# Mutating a nanobody against myohemerythrin

The target was myohemerythrin from Riftia pachyptila.

Target sequence: MSFEVPSPYVWDDSFRVAYDNLDSEHQALFKCIAKCAENRADAAALADLVKVTVDHFADEERMMAKTNFSGLPEHNKIHSEFVAKIKSLSAPLDDATVAFAKQWLVNHIKGIDFKYKGNL

Starting nanobody, numbered sequentially along the chain: EVQLVESGGGLVQPGGSLRLSCAASGFEIFFYSFSWVRQAPGKGLEWIGRIDFFGSTNYNPSLQSLVTISRDNSKNTLYLQMNSLRAEDTATYYCARVDFVTDAMDYWGQGTTVTVSS

Predicted complex (target, then binder):
């Protein structure tokens, strides 16, 4: 199920998972994707997106492991595949790539991450 | 539980077209990649093509002009469009979920049978 992508592409309270570190990391991801979208040829912006994504997924998975959250294996698979994809990208980014990255983060937070709300 | 169910098979005349569906349940296809594979009677498996979670497609070069793989994330369904069907396209057609990193197929449907005959 695809959730509505905000325009402008900015984190808002509808994305809140209510863990301060994760909400801050989600906000940073929105900023990274927006920067890549506005600067398609900027390879440094793309590298930043990769780094912030990898660090966020590690932090999220660490919290899930600490609580033995049953959804961790599926989370890990979805995370690993997205990381592999964004590491394969090269600037300049085309419209389809940008649109997919925007939709992916929205769907991941609301469709997948929301399952851990109150359980970590 | 994860399930993939193919449908849309049947009898079709040579030169005809057919669209097969693969309905997923127990997970959201948006995050995953899929392949279509077929097996003609008495033959081994033949890979048709793949659609990744990102929407990119790759096809068996021998089939690429005859087939199109697509996805409709809102219906949680994959499609295989086949055109200009020939007798040799008679087979059981499967969809399978693919690990984007390893290319391994971890979940398979039961298959749907296509018979191309006059």
């Amino acid at each position: 199920m695809s959730f509505e992508v905000p325009s402008p592409y900015v984190w808002d309270d509808s994305f809140r998972v209510a863990y301060d570190n994760l909400d801050s990391e989600h906000q940073a991801l929105f900023k990274c994707i927006a920067k890549c979208a506005e600067n398609r040829a900027d390879a440094a912006a793309l590298a930043d997106l990769v780094k912030v994504t990898v660090d966020h997924f590690a932090d999220e998975e660490r919290m899930m492991a600490k609580t033995n959250f049953s959804g961790l294996p599926e989370h890990n698979k979805i995370h690993s595949e997205f990381v592999a994809k964004i590491k394969s990208l090269s600037a300049p980014l085309d419209d389809a790539t940008v649109a997919f990255a925007k939709q992916w983060l929205v769907n991941h937070i609301k469709g997948i991450d929301f399952k851990y709300k109150g359980n970590l | 539980e994860v399930q993939l169910v193919e449908s849309g098979g049947g009898l079709v005349q040579p030169g005809g077209s057919l669209r097969l569906s693969c309905a997923a349940s127990g997970f959201e296809i948006f995050f995953y990649s899929f392949s279509w594979v077929r097996q003609a009677p008495g033959k081994g498996l033949e890979w048709i093509g793949r659609i990744d979670f990102f929407g990119s497609t790759n096809y068996n070069p021998s089939l690429q002009s005859l087939v199109t793989i697509s996805r409709d994330n809102s219906k949680n369904t994959l499609y295989l469009q086949m055109n200009s069907l020939r007798a040799e396209d008679t087979a059981t057609y499967y969809c399978a979920r693919v690990d984007f990193v390893t290319d391994a197929m971890d979940y398979w449907g039961q298959g749907t049978t296509v018979t191309v005959s006059s």

All structures and outcomes here were computed, not measured, and real binding may differ.

## CDR3 and the start of CDR1

The first design carried V98->H in CDR3, where the valine only grazed target E81. The variant was predicted to engage the target far less strongly than the starting nanobody did. It could not be placed reliably on the target, so contacts did not explain the loss. The larger, more polar histidine may have disturbed the base of the loop. V98 was kept.

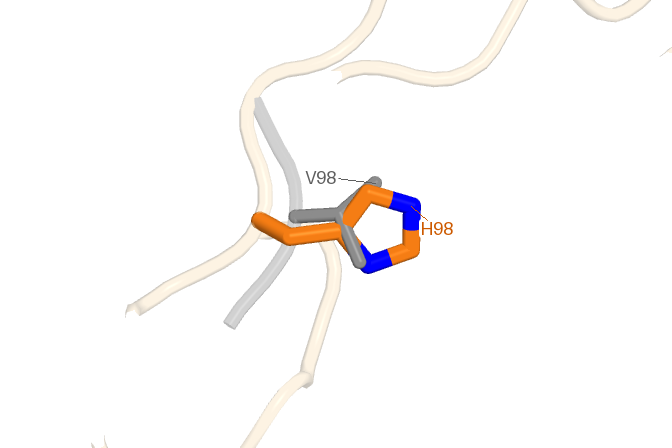
V98->H with the old binder laid onto the new pose, the old side chain gray and the new one orange; target residues, blue in close-ups, are too distant to appear. These views use one predicted model apiece and draw its polar contacts as dashes; the description keeps to bonds found in a majority of the models.

Two CDR1 mutations came next, E28->M and F30->D. Binder E28 had hydrogen-bonded to the backbone of target M1, and F30 had rested against target F100, Q103, W104 and N107. With this pair, engagement seemed likely to be severely impaired. No dependable binding mode emerged. A carboxylate would plausibly be a poor partner for that aromatic surface, although the two mutations were not separated. Both were dropped.

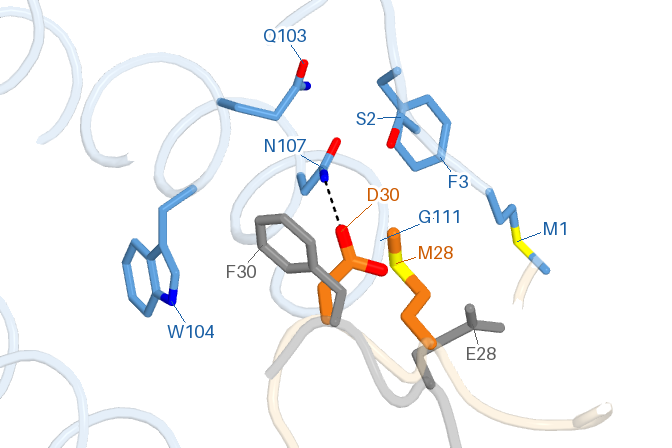
F30->D and E28->M, with target residues including M1, Q103, W104 and N107.

E28->D was combined with F100->V and V101->S in CDR3. Binder E28 had bonded to the target M1 backbone. Binder F100 had lain against target E81, A84 and K85, with a backbone hydrogen bond to E81, which binder V101 also touched. In the prediction, this looked like neither a better nor a worse binder than the start, and it was set aside.

D28 and V100 kept both hydrogen bonds, V100 met target S80, E81 and A84, and S101 had no lasting contact. Binder S33 gained a hydrogen bond to target E81, and binder D52 a salt bridge to target K85. One like-charge pairing disappeared (binder D99, target E81) as another appeared (binder R97, target K77). Gains and losses may have cancelled.

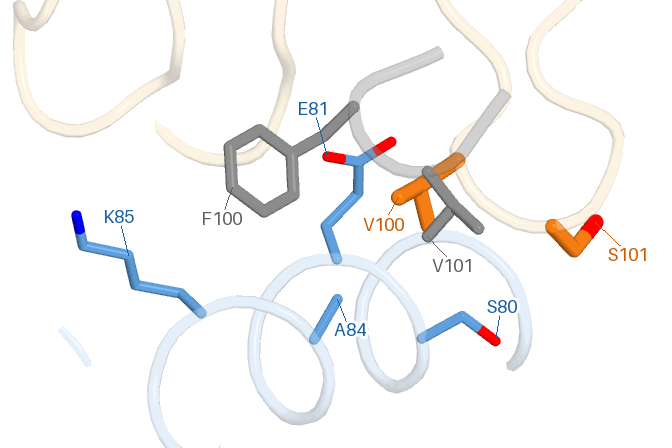
Binder F100->V and V101->S beside target S80, E81, A84 and K85.

## CDR2 and CDR3 around target E81 and K85

F53->N in CDR2 was paired with D106->E in CDR3. Binder F53 had nestled among target E81, F82, K85, F100 and W104, while D106 only brushed target K77. The variant was expected to bind far more weakly than the start. N53 retained only the E81 contact, and E106 formed a salt bridge with K77. Losing the hydrophobic packing probably cost more than an ion pair could repay. Neither mutation was kept.

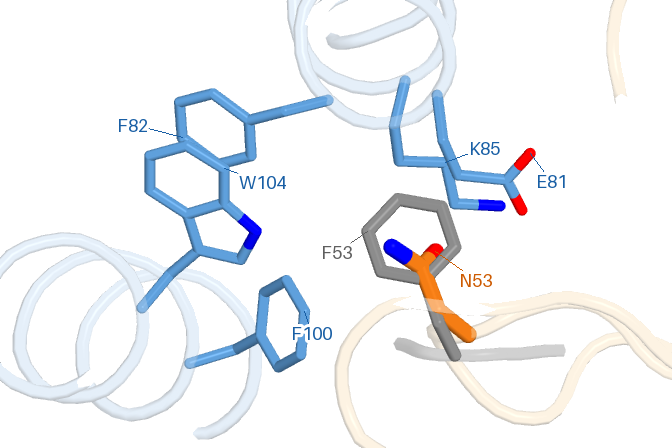
F53->N among target E81, F82, K85, F100 and W104.

Another design joined F53->L to E28->D and F100->V. It replaced the same CDR2 ring, the glutamate bonded to target M1, and the CDR3 ring lying on target E81, A84 and K85. The takeaway was that predicted binding improved, and this became the best design so far.

L53 touched target E81, K85 and F100, D28 held the bond to M1, and V100 met target S80, E81 and A84. Binder S33 and D52 again paired with target E81 and K85, and binder D99 no longer sat near the like-charged E81. Leucine may have preserved enough hydrophobic contact while letting its polar neighbours settle.

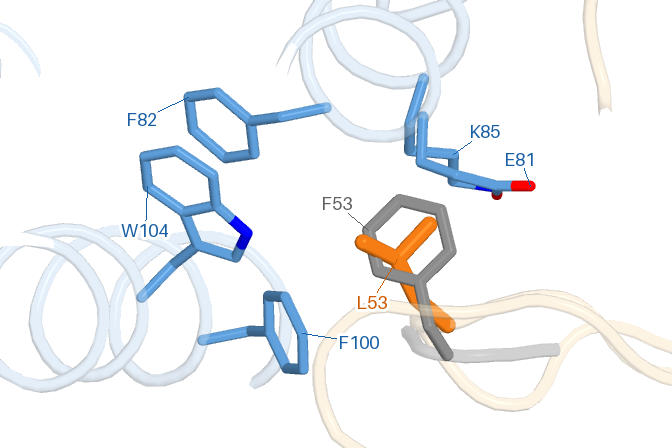
F53->L with target E81, F82, K85, F100 and W104.

V101->S was then made alone on that background, where the valine scarcely reached target S80. In the model, the variant engaged the target slightly more strongly than the best design so far did, and it was carried forward. Serine was just as marginal at S80, leaving the small gain unexplained. This sequence differed from the earlier E28->D, F100->V, V101->S design only by F53->L, which pointed to leucine as useful in this setting.

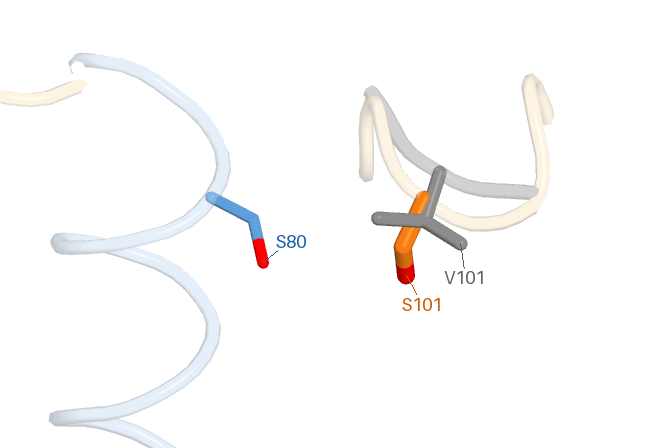
V101->S next to target S80.

F54->T replaced a CDR2 ring that had contacted target K85, T97 and F100. With threonine there, engagement was predicted to be roughly preserved. T54 still reached K85 and F100, suggesting that the ring and its T97 contact were dispensable. With no clear gain, F54 stayed.

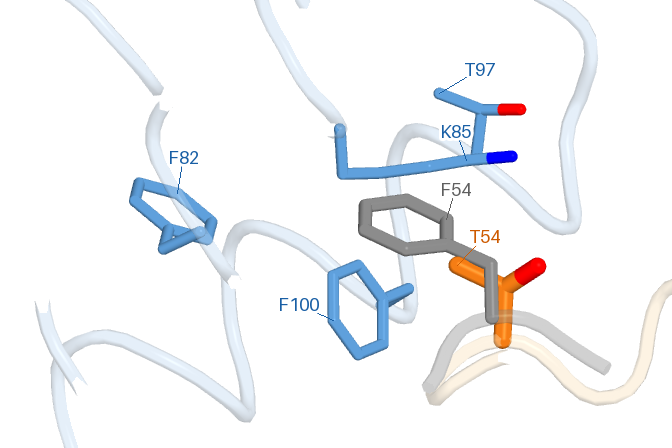
F54->T near target F82, K85, T97 and F100.

## The CDR1 aromatics and their neighbours

Y32->F, D52->E and V100->T altered all three loops. Binder Y32 had hydrogen-bonded to target E74 and touched I78, D52 had formed the salt bridge with target K85, and V100 had leaned on target S80 and E81. As modelled, the variant looked like a worse binder than the best design so far and was discarded.

F32 lay against target K77, I78 and E81, and T100 hydrogen-bonded to E81, but E52 found no stable partner. Binder S33 lost its bond to target E81, and L53 came away from both E81 and K85. Disruption of this network was a likely cause, though no single mutation could be blamed.

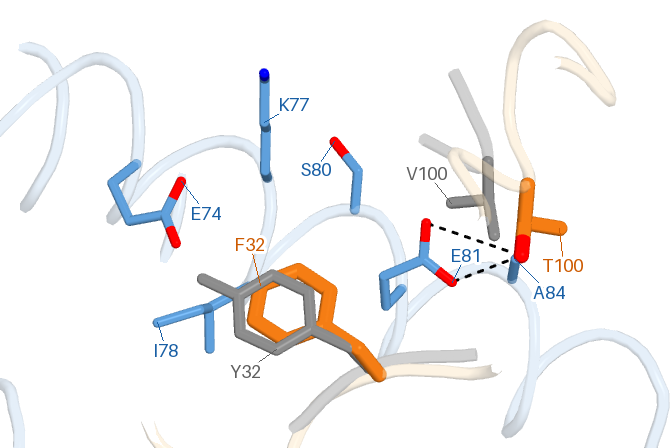
Y32->F and V100->T with target E74, K77, I78, S80, E81 and A84.

F30->W enlarged the ring that sat on target F100, Q103, W104 and N107. This variant was expected to bind more weakly than the best design so far. W30 kept three of those partners but lost N107. Binder D28 lost its hydrogen bond to target M1, and L53 its contact with target E81. The indole was perhaps too bulky to fit without shifting its neighbours, and F30 was retained.

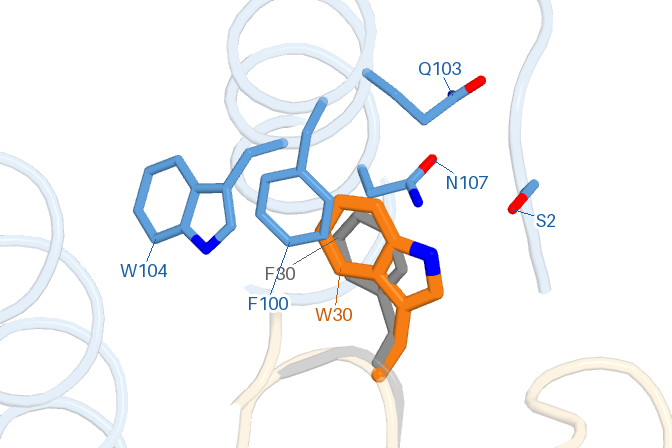
F30->W against target S2, F100, Q103, W104 and N107.

F30->V, Y32->W and D52->E were tried together. The original residues had supplied, respectively, packing around target W104, contacts with target E74 and I78, and the salt bridge to target K85. The upshot was that computed binding deteriorated sharply. The complex was too uncertain for new contacts to be read. Shrinking one ring position while enlarging another may have spoiled the fit of CDR1, and E52 could also have contributed. All three were dropped.

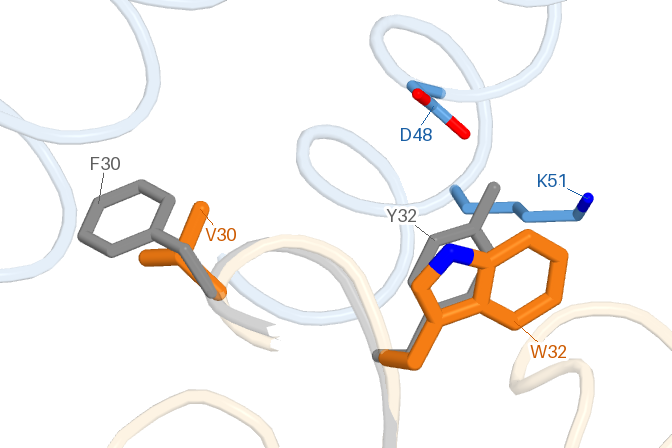
Y32->W and F30->V, with the old binder laid onto the new pose and target D48 and K51 drawn.

## Around target E74 and K77

S56->I in CDR2 accompanied R97->L in CDR3. Binder S56 had only skimmed target K85, whereas R97 had formed a salt bridge with target E74 while lying near the like-charged K77. The variant was predicted to engage the target far less strongly than the best design so far did, and was not kept.

I56 remained peripheral and L97 rested on target K77. Binder V98 gained a backbone hydrogen bond to K77, but Y32 lost its bond to E74. The arginine's salt bridge may have been worth more than the repulsion it brought, although its role was not isolated.

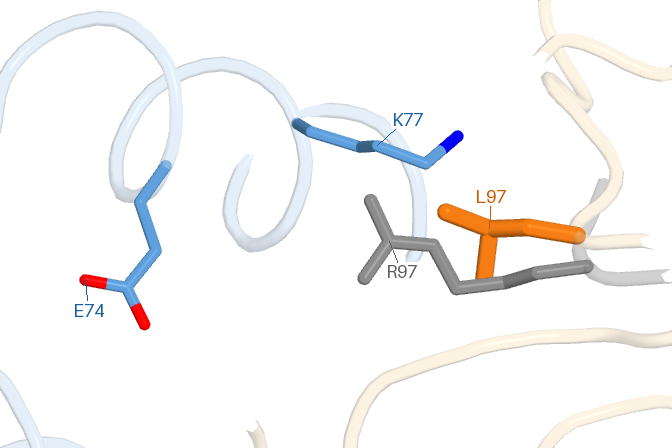
R97->L beside target E74 and K77.

Y32->F returned, now with T102->S in CDR3. Binder Y32 had bonded to target E74 and touched I78, while T102 had no persistent contact. With these mutations, modelled engagement was enhanced, and both entered the best design so far.

F32 packed against target K77 and I78, S102 remained without a partner, and binder D99 gained a salt bridge to K77. The tyrosine hydroxyl thus appeared unnecessary, and a plain ring may suit the isoleucine and the lysine's aliphatic stem. An indirect effect of S102 on the loop remained possible.

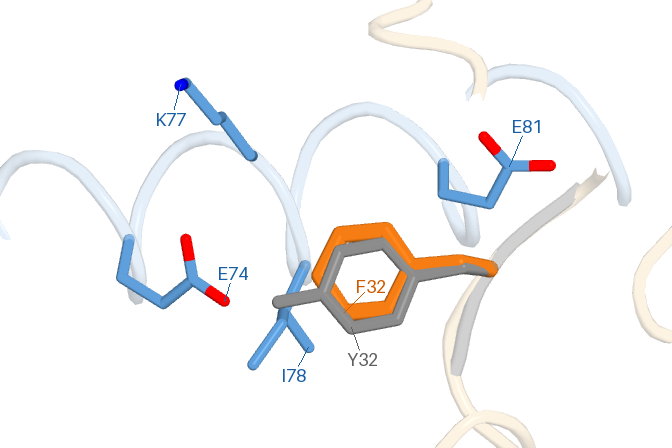
Y32->F with target E74, K77, I78 and E81.

## The patch around target W104

F27->Y was paired with F30->D in CDR1. Binder F27 had hardly met target E74, while F30 had covered target F100, Q103, W104 and N107. The prediction made this look like a far worse binder than the best design so far, and it was rejected.

Y27 made no steady contact. D30 left the patch and hydrogen-bonded to the target M1 backbone in place of D28, and binder D99 lost its salt bridge to target K77. Like the earlier changes at position 30, this suggested a preference for phenylalanine, though aspartate was never tested alone.

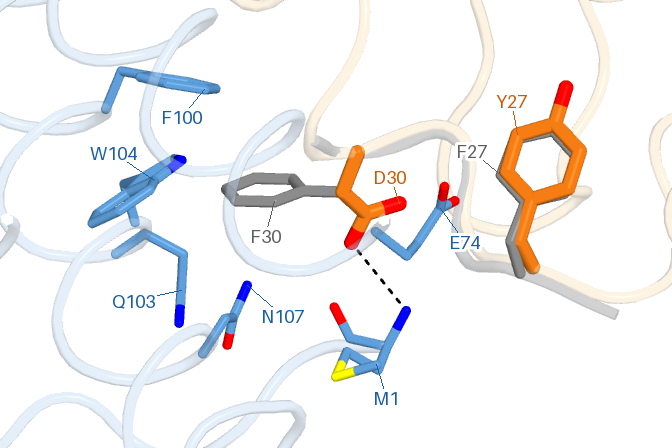
F30->D and F27->Y with target M1, E74, F100, Q103, W104 and N107.

F31->L was combined with L53->Y. Binder F31 had been seated among target I78, W104, N107, H108 and I112, and L53 against target E81, K85 and F100. The variant was expected to bind far more weakly than the best design so far. No trustworthy placement was found, so contacts offered no explanation. Leucine may have underfilled the site of F31, or tyrosine crowded that of L53. Neither was adopted.

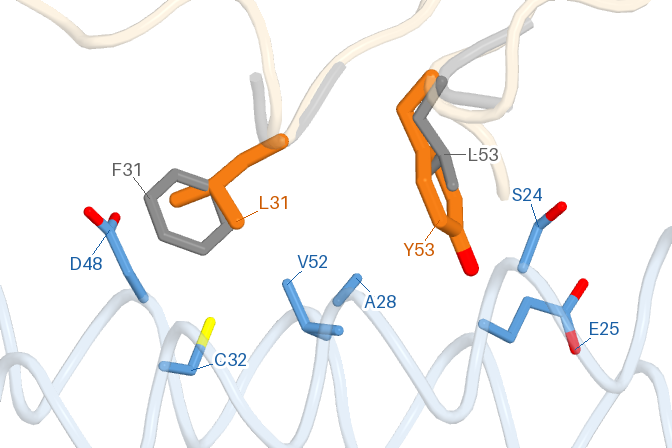
F31->L and L53->Y, with the old binder laid onto the new pose and target S24, E25, A28, C32, D48 and V52 drawn.

## The whole interface

The best design overall carried E28->D, Y32->F, F53->L, F100->V, V101->S and T102->S. It was predicted to bind far better than the start, with a confidently modelled interface.

Final sequence: EVQLVESGGGLVQPGGSLRLSCAASGFDIFFFSFSWVRQAPGKGLEWIGRIDLFGSTNYNPSLQSLVTISRDNSKNTLYLQMNSLRAEDTATYYCARVDVSSDAMDYWGQGTTVTVSS

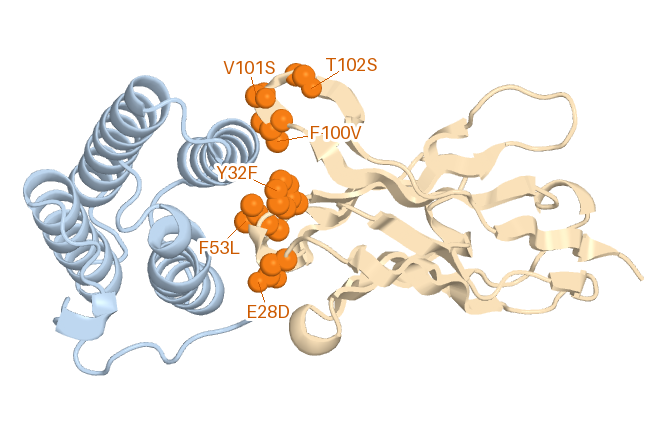
The final complex, with the target pale blue, the binder pale orange and side chains that differ from the start as orange spheres.

The predictions favored a hydrophobic centre: binder F30 and F31 around target W104, F32 against target K77 and I78, and leucine at position 53 against target E81, K85 and F100. Polar residues surrounded it. Binder D28 bonded to the target M1 backbone and S33 to target E81, while salt bridges joined D52 to target K85, R97 to target E74, and D99 and D106 to target K77. Smaller side chains were tolerated at binder positions 54 and 100 to 102.

The predictions disfavored tryptophan at binder position 30 and histidine at 98, each tested alone. From combined mutations, and so less certainly, they also argued against aspartate or valine at 30, leucine at 31, tryptophan at 32, glutamate at 52, asparagine or tyrosine at 53, and leucine in place of R97.